The binder, a nanobody, covers a mostly helical surface of an outer membrane efflux protein from Paludibacterium denitrificans, where a tyrosine and several aliphatic side chains lie among charged and polar ones. All structures and outcomes here are computed predictions, untested by experiment.

Target sequence: MTRAKAGSVVAEAEAVKEQREDARTLVQLDVQRAVSLEVDAAERLQVAQTALASANEYLTIQRDRYRNGLANQTEVLAAETRRADSQRNLYTARYDHALAVVRLKRATGEL

Starting binder: QVQLVESGGGLVQAGGSLRLSCAASRSILSLHLMGWYRQAPGKQRELVADILSNGFTNYADSVKGRFTIARDNAKNTAYLQMNSLKPEDTAVYYCNALPKSNLKLQLWGQGTQVTVSS

This is the structural model for those sequences.
Amino acid sequence: MTRAKAGSVVAEAEAVKEQREDARTLVQLDVQRAVSLEVDAAERLQVAQTALASANEYLTIQRDRYRNGLANQTEVLAAETRRADSQRNLYTARYDHALAVVRLKRATGEL
Amino acid sequence: QVQLVESGGGLVQAGGSLRLSCAASRSILSLHLMGWYRQAPGKQRELVADILSNGFTNYADSVKGRFTIARDNAKNTAYLQMNSLKPEDTAVYYCNALPKSNLKLQLWGQGTQVTVSS
């Protein structure tokens, strides 16, 4: 009984060690995934900010051209629509990034 | 002094593709906006696509998803990839550019004919 019980205790200790290493690996993978998603969301936010700035610049050009008879009202309206679309996309990208930050903080234990 | 030279036009079957190029001649003039307009017989010239020097693009609704504009700032060249061409795309295509130094000055190419047969 004592030798059989000692061998069973050693086998149980090794199983627990393997379970702890597996759990540590899964936590590290979850953090790595959360980091990648936050980086991707931050990049998409930066792209959306640049796109809105460019849409504003383009609209300024088209309005100046319209004032000088070099563009028509349809071209100005298209530029205004493009800017509005870019602004809506920026709001979406801001929300997605804020969500990714919260999820990263949860994965790292900061929340 | 600064000339825009278009190339790549021609006759193509419906569903086919063409790639237009527009190169500014050797020039120290920085170009802010480059793009294409088209004019079919009996119609007004219309904007097809344009692109800012930072790569920001704009397309007419009628060509979205079929045409792609790009530019190479080092070569002062813009490209228009035209896919899934339709007979309605038949027109003379004109390159247009705006110098950064004077946005009231528009540069125009001579035009290149694109004909899409049914």

Numbering runs sequentially along each chain, not by an antibody scheme, and residues are the binder's unless marked as the target's. Each variant is made from and compared with the working design, the best so far.

## L33E and L98Q

Leu33 in CDR1 rests on target Tyr58, and Leu98 in CDR3 on target Arg65. Is L33E with L98Q expected to keep, gain or lose binding?

It is likely to lose a great deal, and no reliable bound arrangement emerges. Two polar side chains may be poor replacements for nonpolar packing.

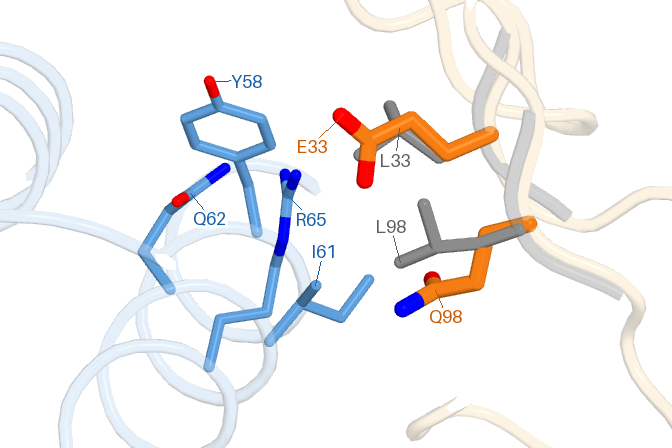
L33E and L98Q on the earlier pose, with old side chains gray, new ones orange, and target Tyr58, Ile61, Gln62 and Arg65 blue. Here and below, any dashes link polar atoms that lie close in one sampled model; the discussion ignores those that don't recur across predictions.

## F56T and L103W

Phe56 in CDR2 lies across target Ser54, Ala55, Tyr58 and Arg82, while Leu103 in CDR3 has no stable partner. Does F56T with L103W improve binding?

No, a large regression is predicted, with no dependable placement. Threonine probably cannot cover the ring's footprint, though the bulky tryptophan may also interfere.

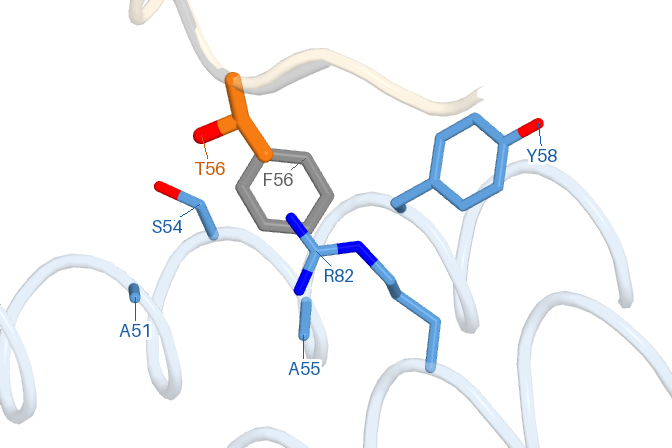
F56T on the earlier pose, beside target Ser54, Ala55, Tyr58 and Arg82.

## L52F

Leu52 in CDR2 grazes target Ser54, Glu57, Tyr58 and Ile61. True or false: L52F changes binding very little.

True, as modelled, and leucine stays. Phenylalanine packs against all four residues, but other contacts shift, and Phe56 loses target Tyr58. The gains and losses may cancel.

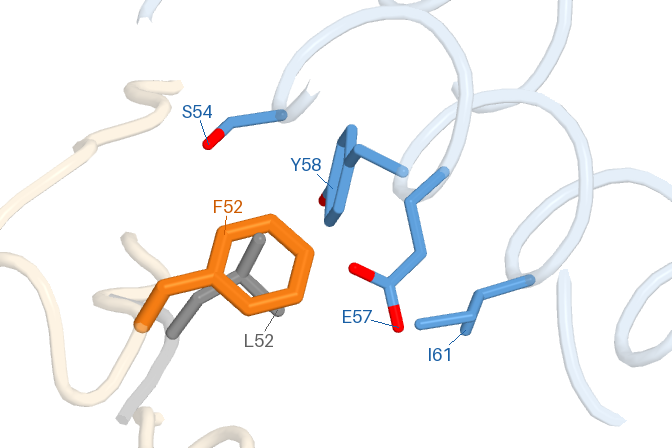
L52F among target Ser54, Glu57, Tyr58 and Ile61.

## F56L and N58S

Phe56 and its CDR2 neighbor Asn58 both lean on target Tyr58. How is binding expected to fare with F56L and N58S?

It is likely to fall sharply, and the binder's position becomes uncertain. Two smaller side chains may leave that tyrosine poorly covered.

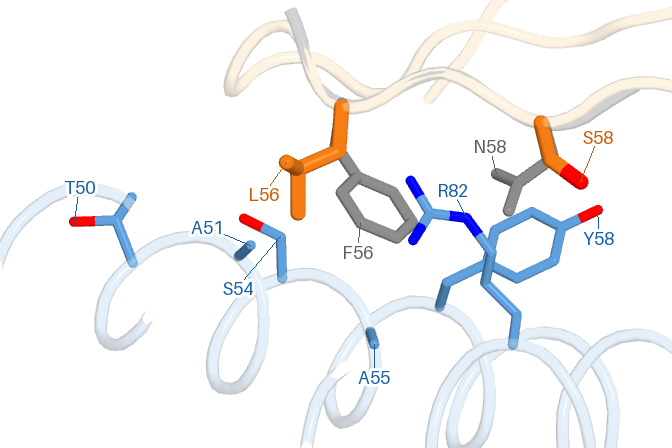
F56L and N58S on the earlier pose, near target Ser54, Ala55, Tyr58 and Arg82.

## F56N and L98R

Phe56 spans the patch beside target Ala55, and Leu98 meets target Arg65. Is F56N with L98R an improvement?

No, predicted binding is far worse, with no convincing complex. Lost aromatic packing or repulsion between the arginines could be responsible.

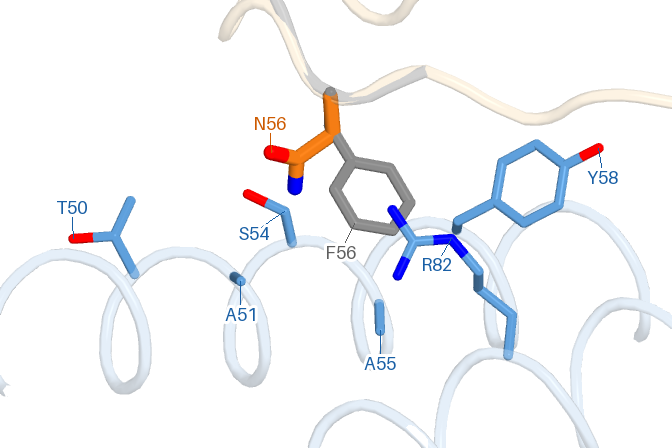
F56N on the earlier pose, facing target Ser54, Ala55, Tyr58 and Arg82.

## N96R

Asn96 in CDR3 just reaches target Arg65. True or false: N96R leaves binding much as it is.

False; predicted binding deteriorates greatly, and no clear pose remains. A long, positive side chain plausibly crowds or repels target Arg65.

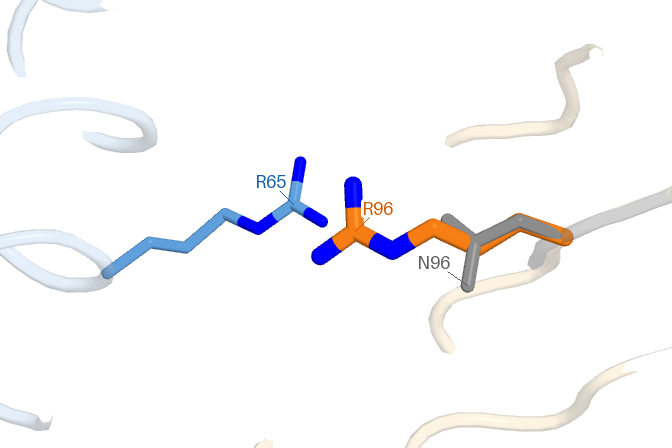
N96R on the earlier pose, with target Arg65.

## L52K and T57V

In CDR2, Leu52 skims the helix around target Tyr58, and the backbone of Thr57 hydrogen-bonds to target Arg82. Should L52K with T57V keep, gain or lose binding?

A heavy loss is predicted, without a trustworthy pose. Valine retains the backbone groups, so burying lysine's charge is a plausible cause, but the substitutions are not separated.

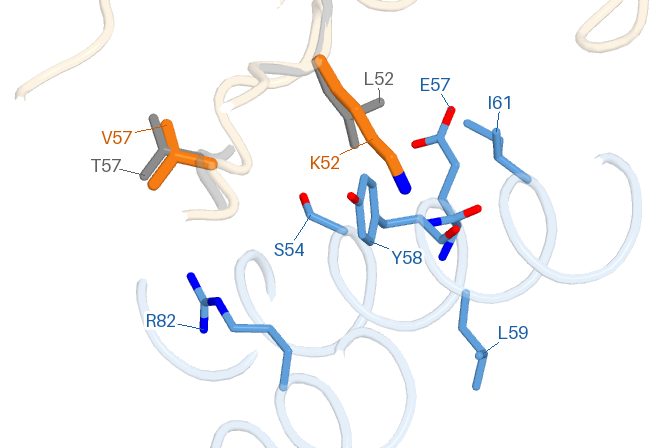
L52K and T57V on the earlier pose, near target Glu57, Tyr58, Ile61 and Arg82.

## L29S and L105Y

Neither Leu29 in CDR1 nor Leu105 in CDR3 touches the target consistently. Does L29S with L105Y improve binding?

Yes, an improvement is predicted, and both join the working design. Ser29 still has no regular partner, Tyr105 brushes target Leu70, and Asn96 gains a hydrogen bond to target Arg65. The loops may settle more favorably, but these contacts explain little.

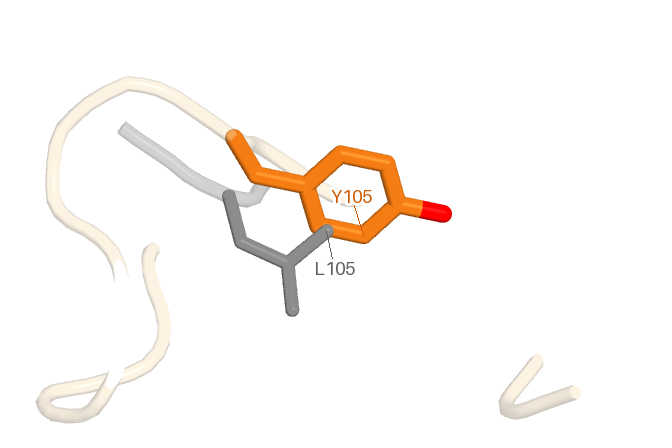
L105Y, with no target residue close enough to be drawn.

## L33E

Leu33 packs against target Tyr58. True or false: L33E alone makes little difference.

False; modelled binding deteriorates severely, and the binder has no reliable placement. A carboxylate probably pays too much to shed its water against the aromatic ring.

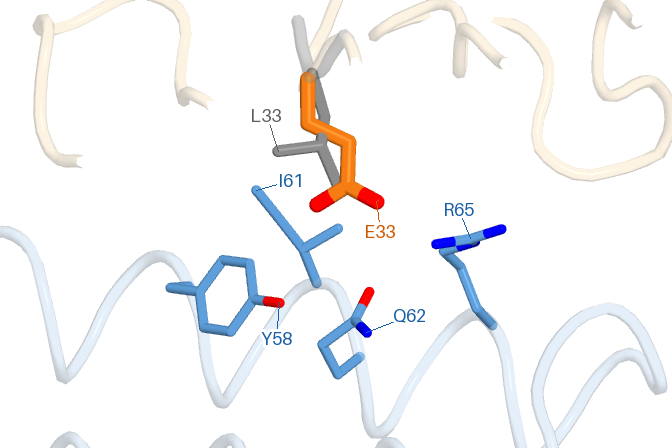
L33E on the earlier pose, beside target Tyr58, Ile61, Gln62 and Arg65.

## D50E

Asp50 in CDR2 both hydrogen-bonds to and packs against target Tyr58. Is D50E expected to keep, gain or lose binding?

It is likely to lose substantially. Glu50 keeps both contacts and adds a salt bridge to target Arg65, yet Leu33 leaves target Tyr58, and hydrogen bonds from framework Tyr37 to target Glu75 and from Asn96 to target Arg65 disappear. One extra methylene seems enough to disturb the fit.

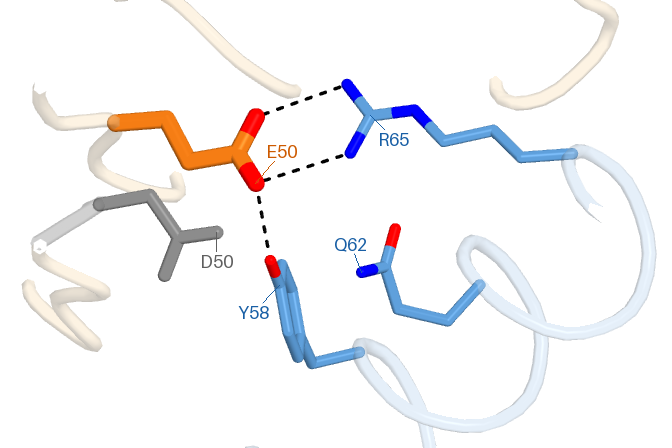
D50E with target Tyr58, Gln62 and Arg65.

## L103A

Leu103 now lightly touches target Asp64 and Leu70. Does L103A represent an improvement?

Yes, predicted binding improves, and alanine is carried forward. It only grazes target Asn68 and Leu70, while Asn96 loses its bond to target Arg65 and Lys104 its packing against target Asn68. The contacts do not explain the gain, though less bulk may suit this edge.

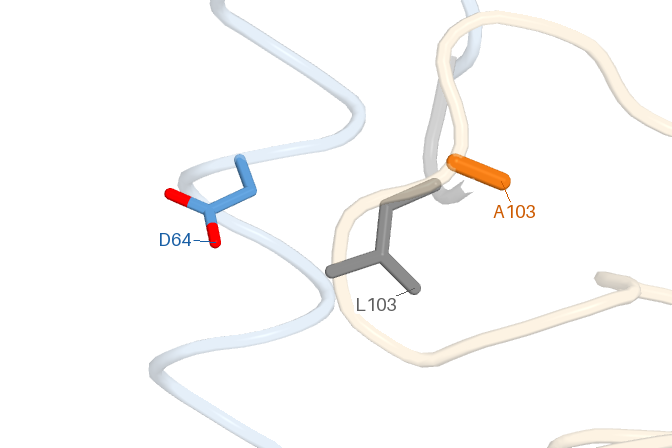
L103A near target Asp64.

## N54L

Asn54 in CDR2 hydrogen-bonds to target Ser54. True or false: N54L scarcely affects binding.

False; computed binding is far weaker. Leucine finds no lasting contact, and Tyr37 loses target Glu75, despite some new contacts elsewhere. The amide's hydrogen bond, which leucine cannot make, may help align the binder.

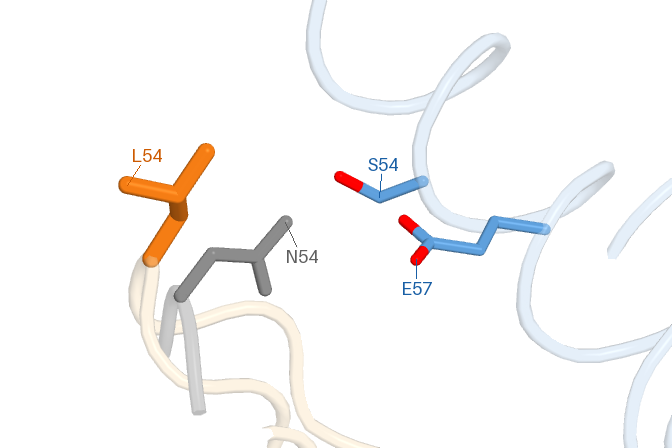
N54L beside target Ser54 and Glu57.

## F56A and K104R

Phe56 covers target Ser54, Ala55, Tyr58 and Arg82, while Lys104 in CDR3 sits near the like charge of target Arg67. What is expected of F56A with K104R?

It is likely to lose binding. Ala56 barely reaches target Ser54, Arg104 skims target Asn68 and Leu70, and His32 loses its hydrogen bond to target Glu57. The missing ring probably contributes, although this pair suffers less than the earlier pairs that replace it.

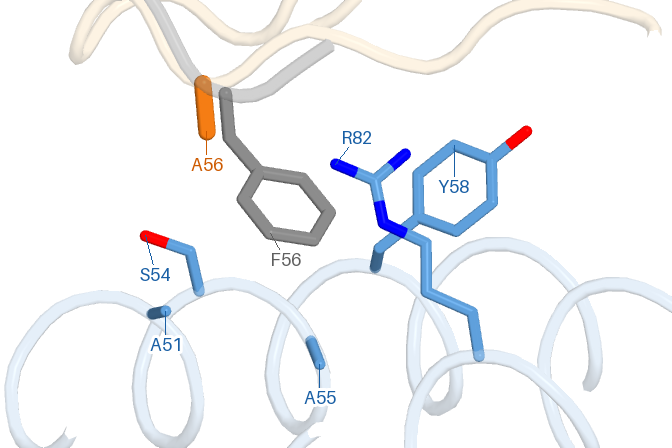
F56A with target Ala51, Ser54, Ala55, Tyr58 and Arg82.

## L33I and L98E

Leu33 contacts target Tyr58, and Leu98 target Arg65. Does L33I with L98E improve binding?

No, a large regression is predicted. Ile33 packs against target Tyr58, Ile61 and Arg65, and both Glu98 and Asp50 form salt bridges with that arginine. However, Gln106 loses its hydrogen bond to it, and Tyr37 loses target Glu75. The new charge pairs may displace a better polar network.

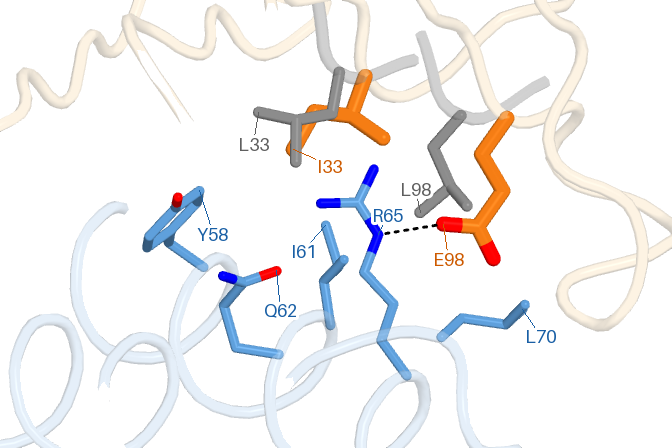
L33I and L98E near target Tyr58, Ile61, Arg65 and Leu70.

## H32K and T57A

His32 in CDR1 hydrogen-bonds to target Glu57 and rests on target Ile61, while Thr57 holds target Arg82 through its backbone. True or false: H32K with T57A changes binding very little.

False; predicted binding improves, and both enter the working design. Lys32 forms a salt bridge with target Glu57 while still packing against target Ile61, and Ala57 keeps the backbone bond. Phe56 also reaches target Ala51, and Lys104 hydrogen-bonds to target Asn68. Lysine's charged tip and nonpolar stem seem well matched here, though T57A may share the credit.

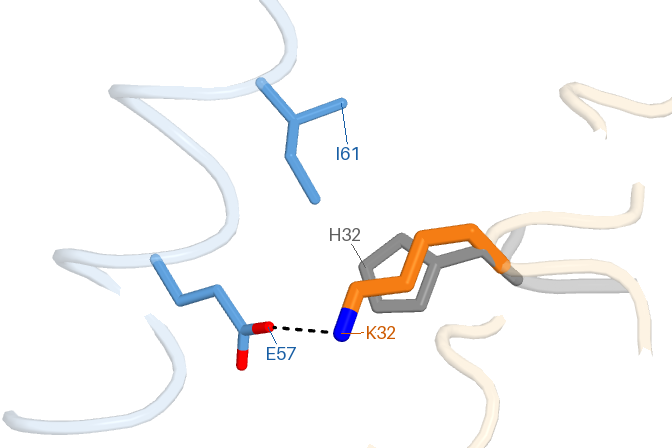
H32K with target Glu57 and Ile61.

## L33F and N58G

Leu33 and Asn58 both touch target Tyr58, and Asn58 now hydrogen-bonds to target Arg82. Should L33F with N58G keep, gain or lose binding?

A large loss is expected. Phe33 still meets the tyrosine, and Asp50 gains a salt bridge to target Arg82, but Gly58 merely brushes that arginine. Lost asparagine contacts, a looser loop or the larger ring could each contribute.

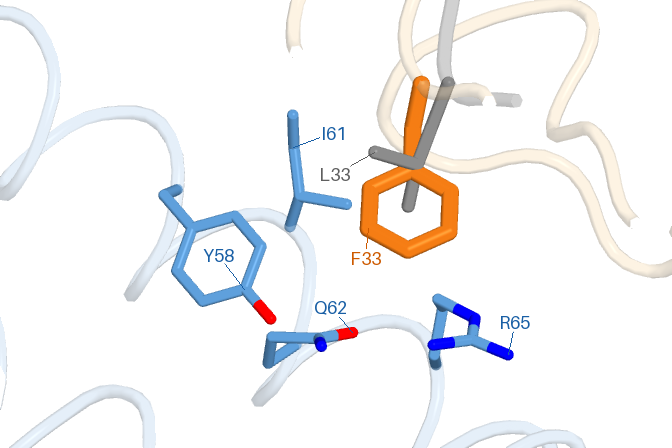
L33F beside target Tyr58, Ile61, Gln62 and Arg65.

## L98R and A103P

Leu98 lies against target Arg65, and the backbone of Ala103 now hydrogen-bonds to target Asn68. Is L98R with A103P an improvement?

No, modelled binding is far worse. Arg98 packs against target Ile61 and Arg65 and forms a salt bridge with target Asp64. But Pro103 lacks alanine's bond, and Lys104 and Gln106 lose theirs to target Asn68 and Leu70, respectively. Proline, rigid and without a backbone NH, may distort the loop, or arginine may displace it.

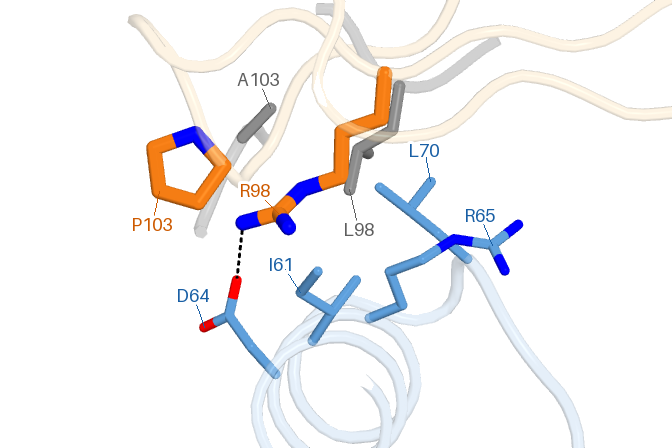
L98R and A103P with target Ile61, Asp64, Arg65 and Leu70.

## L52K and F56Q

Leu52 now packs against target Tyr58, and Phe56 against target Ala51, Ser54, Ala55, Tyr58 and Arg82. True or false: L52K with F56Q has little effect.

False; predicted binding deteriorates sharply, leaving no credible pose. Making both side chains polar probably undermines CDR2's nonpolar packing.

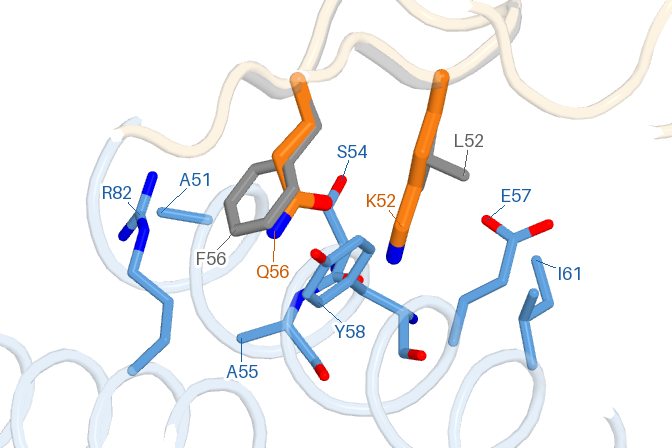
F56Q and L52K on the earlier pose, near target Ser54, Glu57, Tyr58 and Arg82.

## D50E and F56Y

Asp50 hydrogen-bonds to target Tyr58, part of the patch under Phe56. Is D50E with F56Y expected to keep, gain or lose binding?

It is likely to lose heavily. Glu50 again adds a salt bridge to target Arg65, and Tyr56 hydrogen-bonds to target Arg82 but leaves target Ala51. Leu33 loses target Tyr58, and Tyr37 its bonds to target Arg65 and Glu75. The resemblance to D50E alone suggests that glutamate could account for the loss.

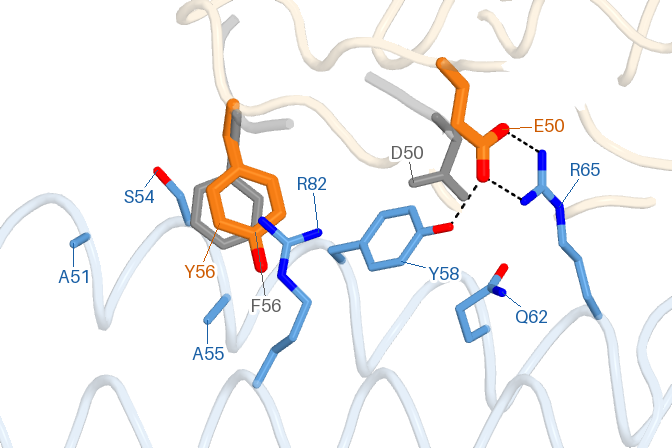
F56Y and D50E with target Ala51, Tyr58, Arg65 and Arg82.

## The resulting design

The best design carries L29S, H32K, T57A, L103A and L105Y. It is predicted to bind far better than the starting binder, with a confidently modelled interface.

Final binder: QVQLVESGGGLVQAGGSLRLSCAASRSISSLKLMGWYRQAPGKQRELVADILSNGFANYADSVKGRFTIARDNAKNTAYLQMNSLKPEDTAVYYCNALPKSNAKYQLWGQGTQVTVSS

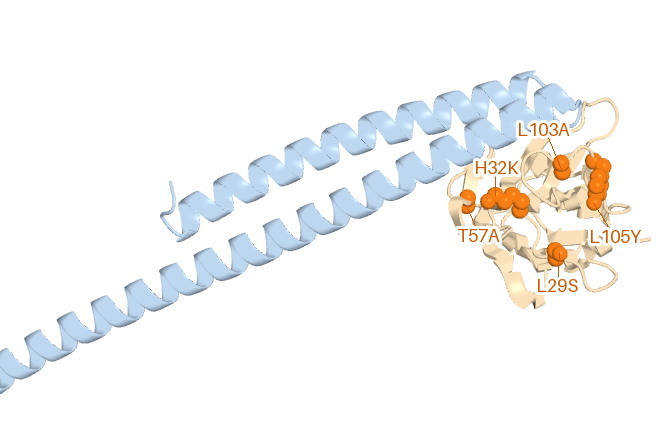
The final complex, with the target pale blue, the binder pale orange and side chains that differ from the start as orange spheres.

## What does this target want from a binder?

The predictions favor a close fit around target Tyr58: nonpolar Leu33, the short acid Asp50, leucine or phenylalanine at position 52, aromatic Phe56 and the amide of Asn58. Support for the last two comes only from paired substitutions.

Around that center, they favor Lys32 pairing with target Glu57, Asn54 hydrogen-bonding to target Ser54, and a backbone bond from position 57 to target Arg82. Target Arg65 appears best served by packing from Leu98 and hydrogen bonds from Tyr37 and Gln106, while Tyr37 and Leu47 cover target Glu75. At the edge, small Ala103 is preferred to leucine and joins Asn102 and Lys104 in bonding to target Asn68.

They disfavor glutamate at binder positions 33 and 50, leucine at 54, arginine at 96, and every tested pair that replaces Phe56 or Leu98 or puts lysine at 52. A new salt bridge is not enough to improve predicted binding when the surrounding packing or hydrogen bonds give way.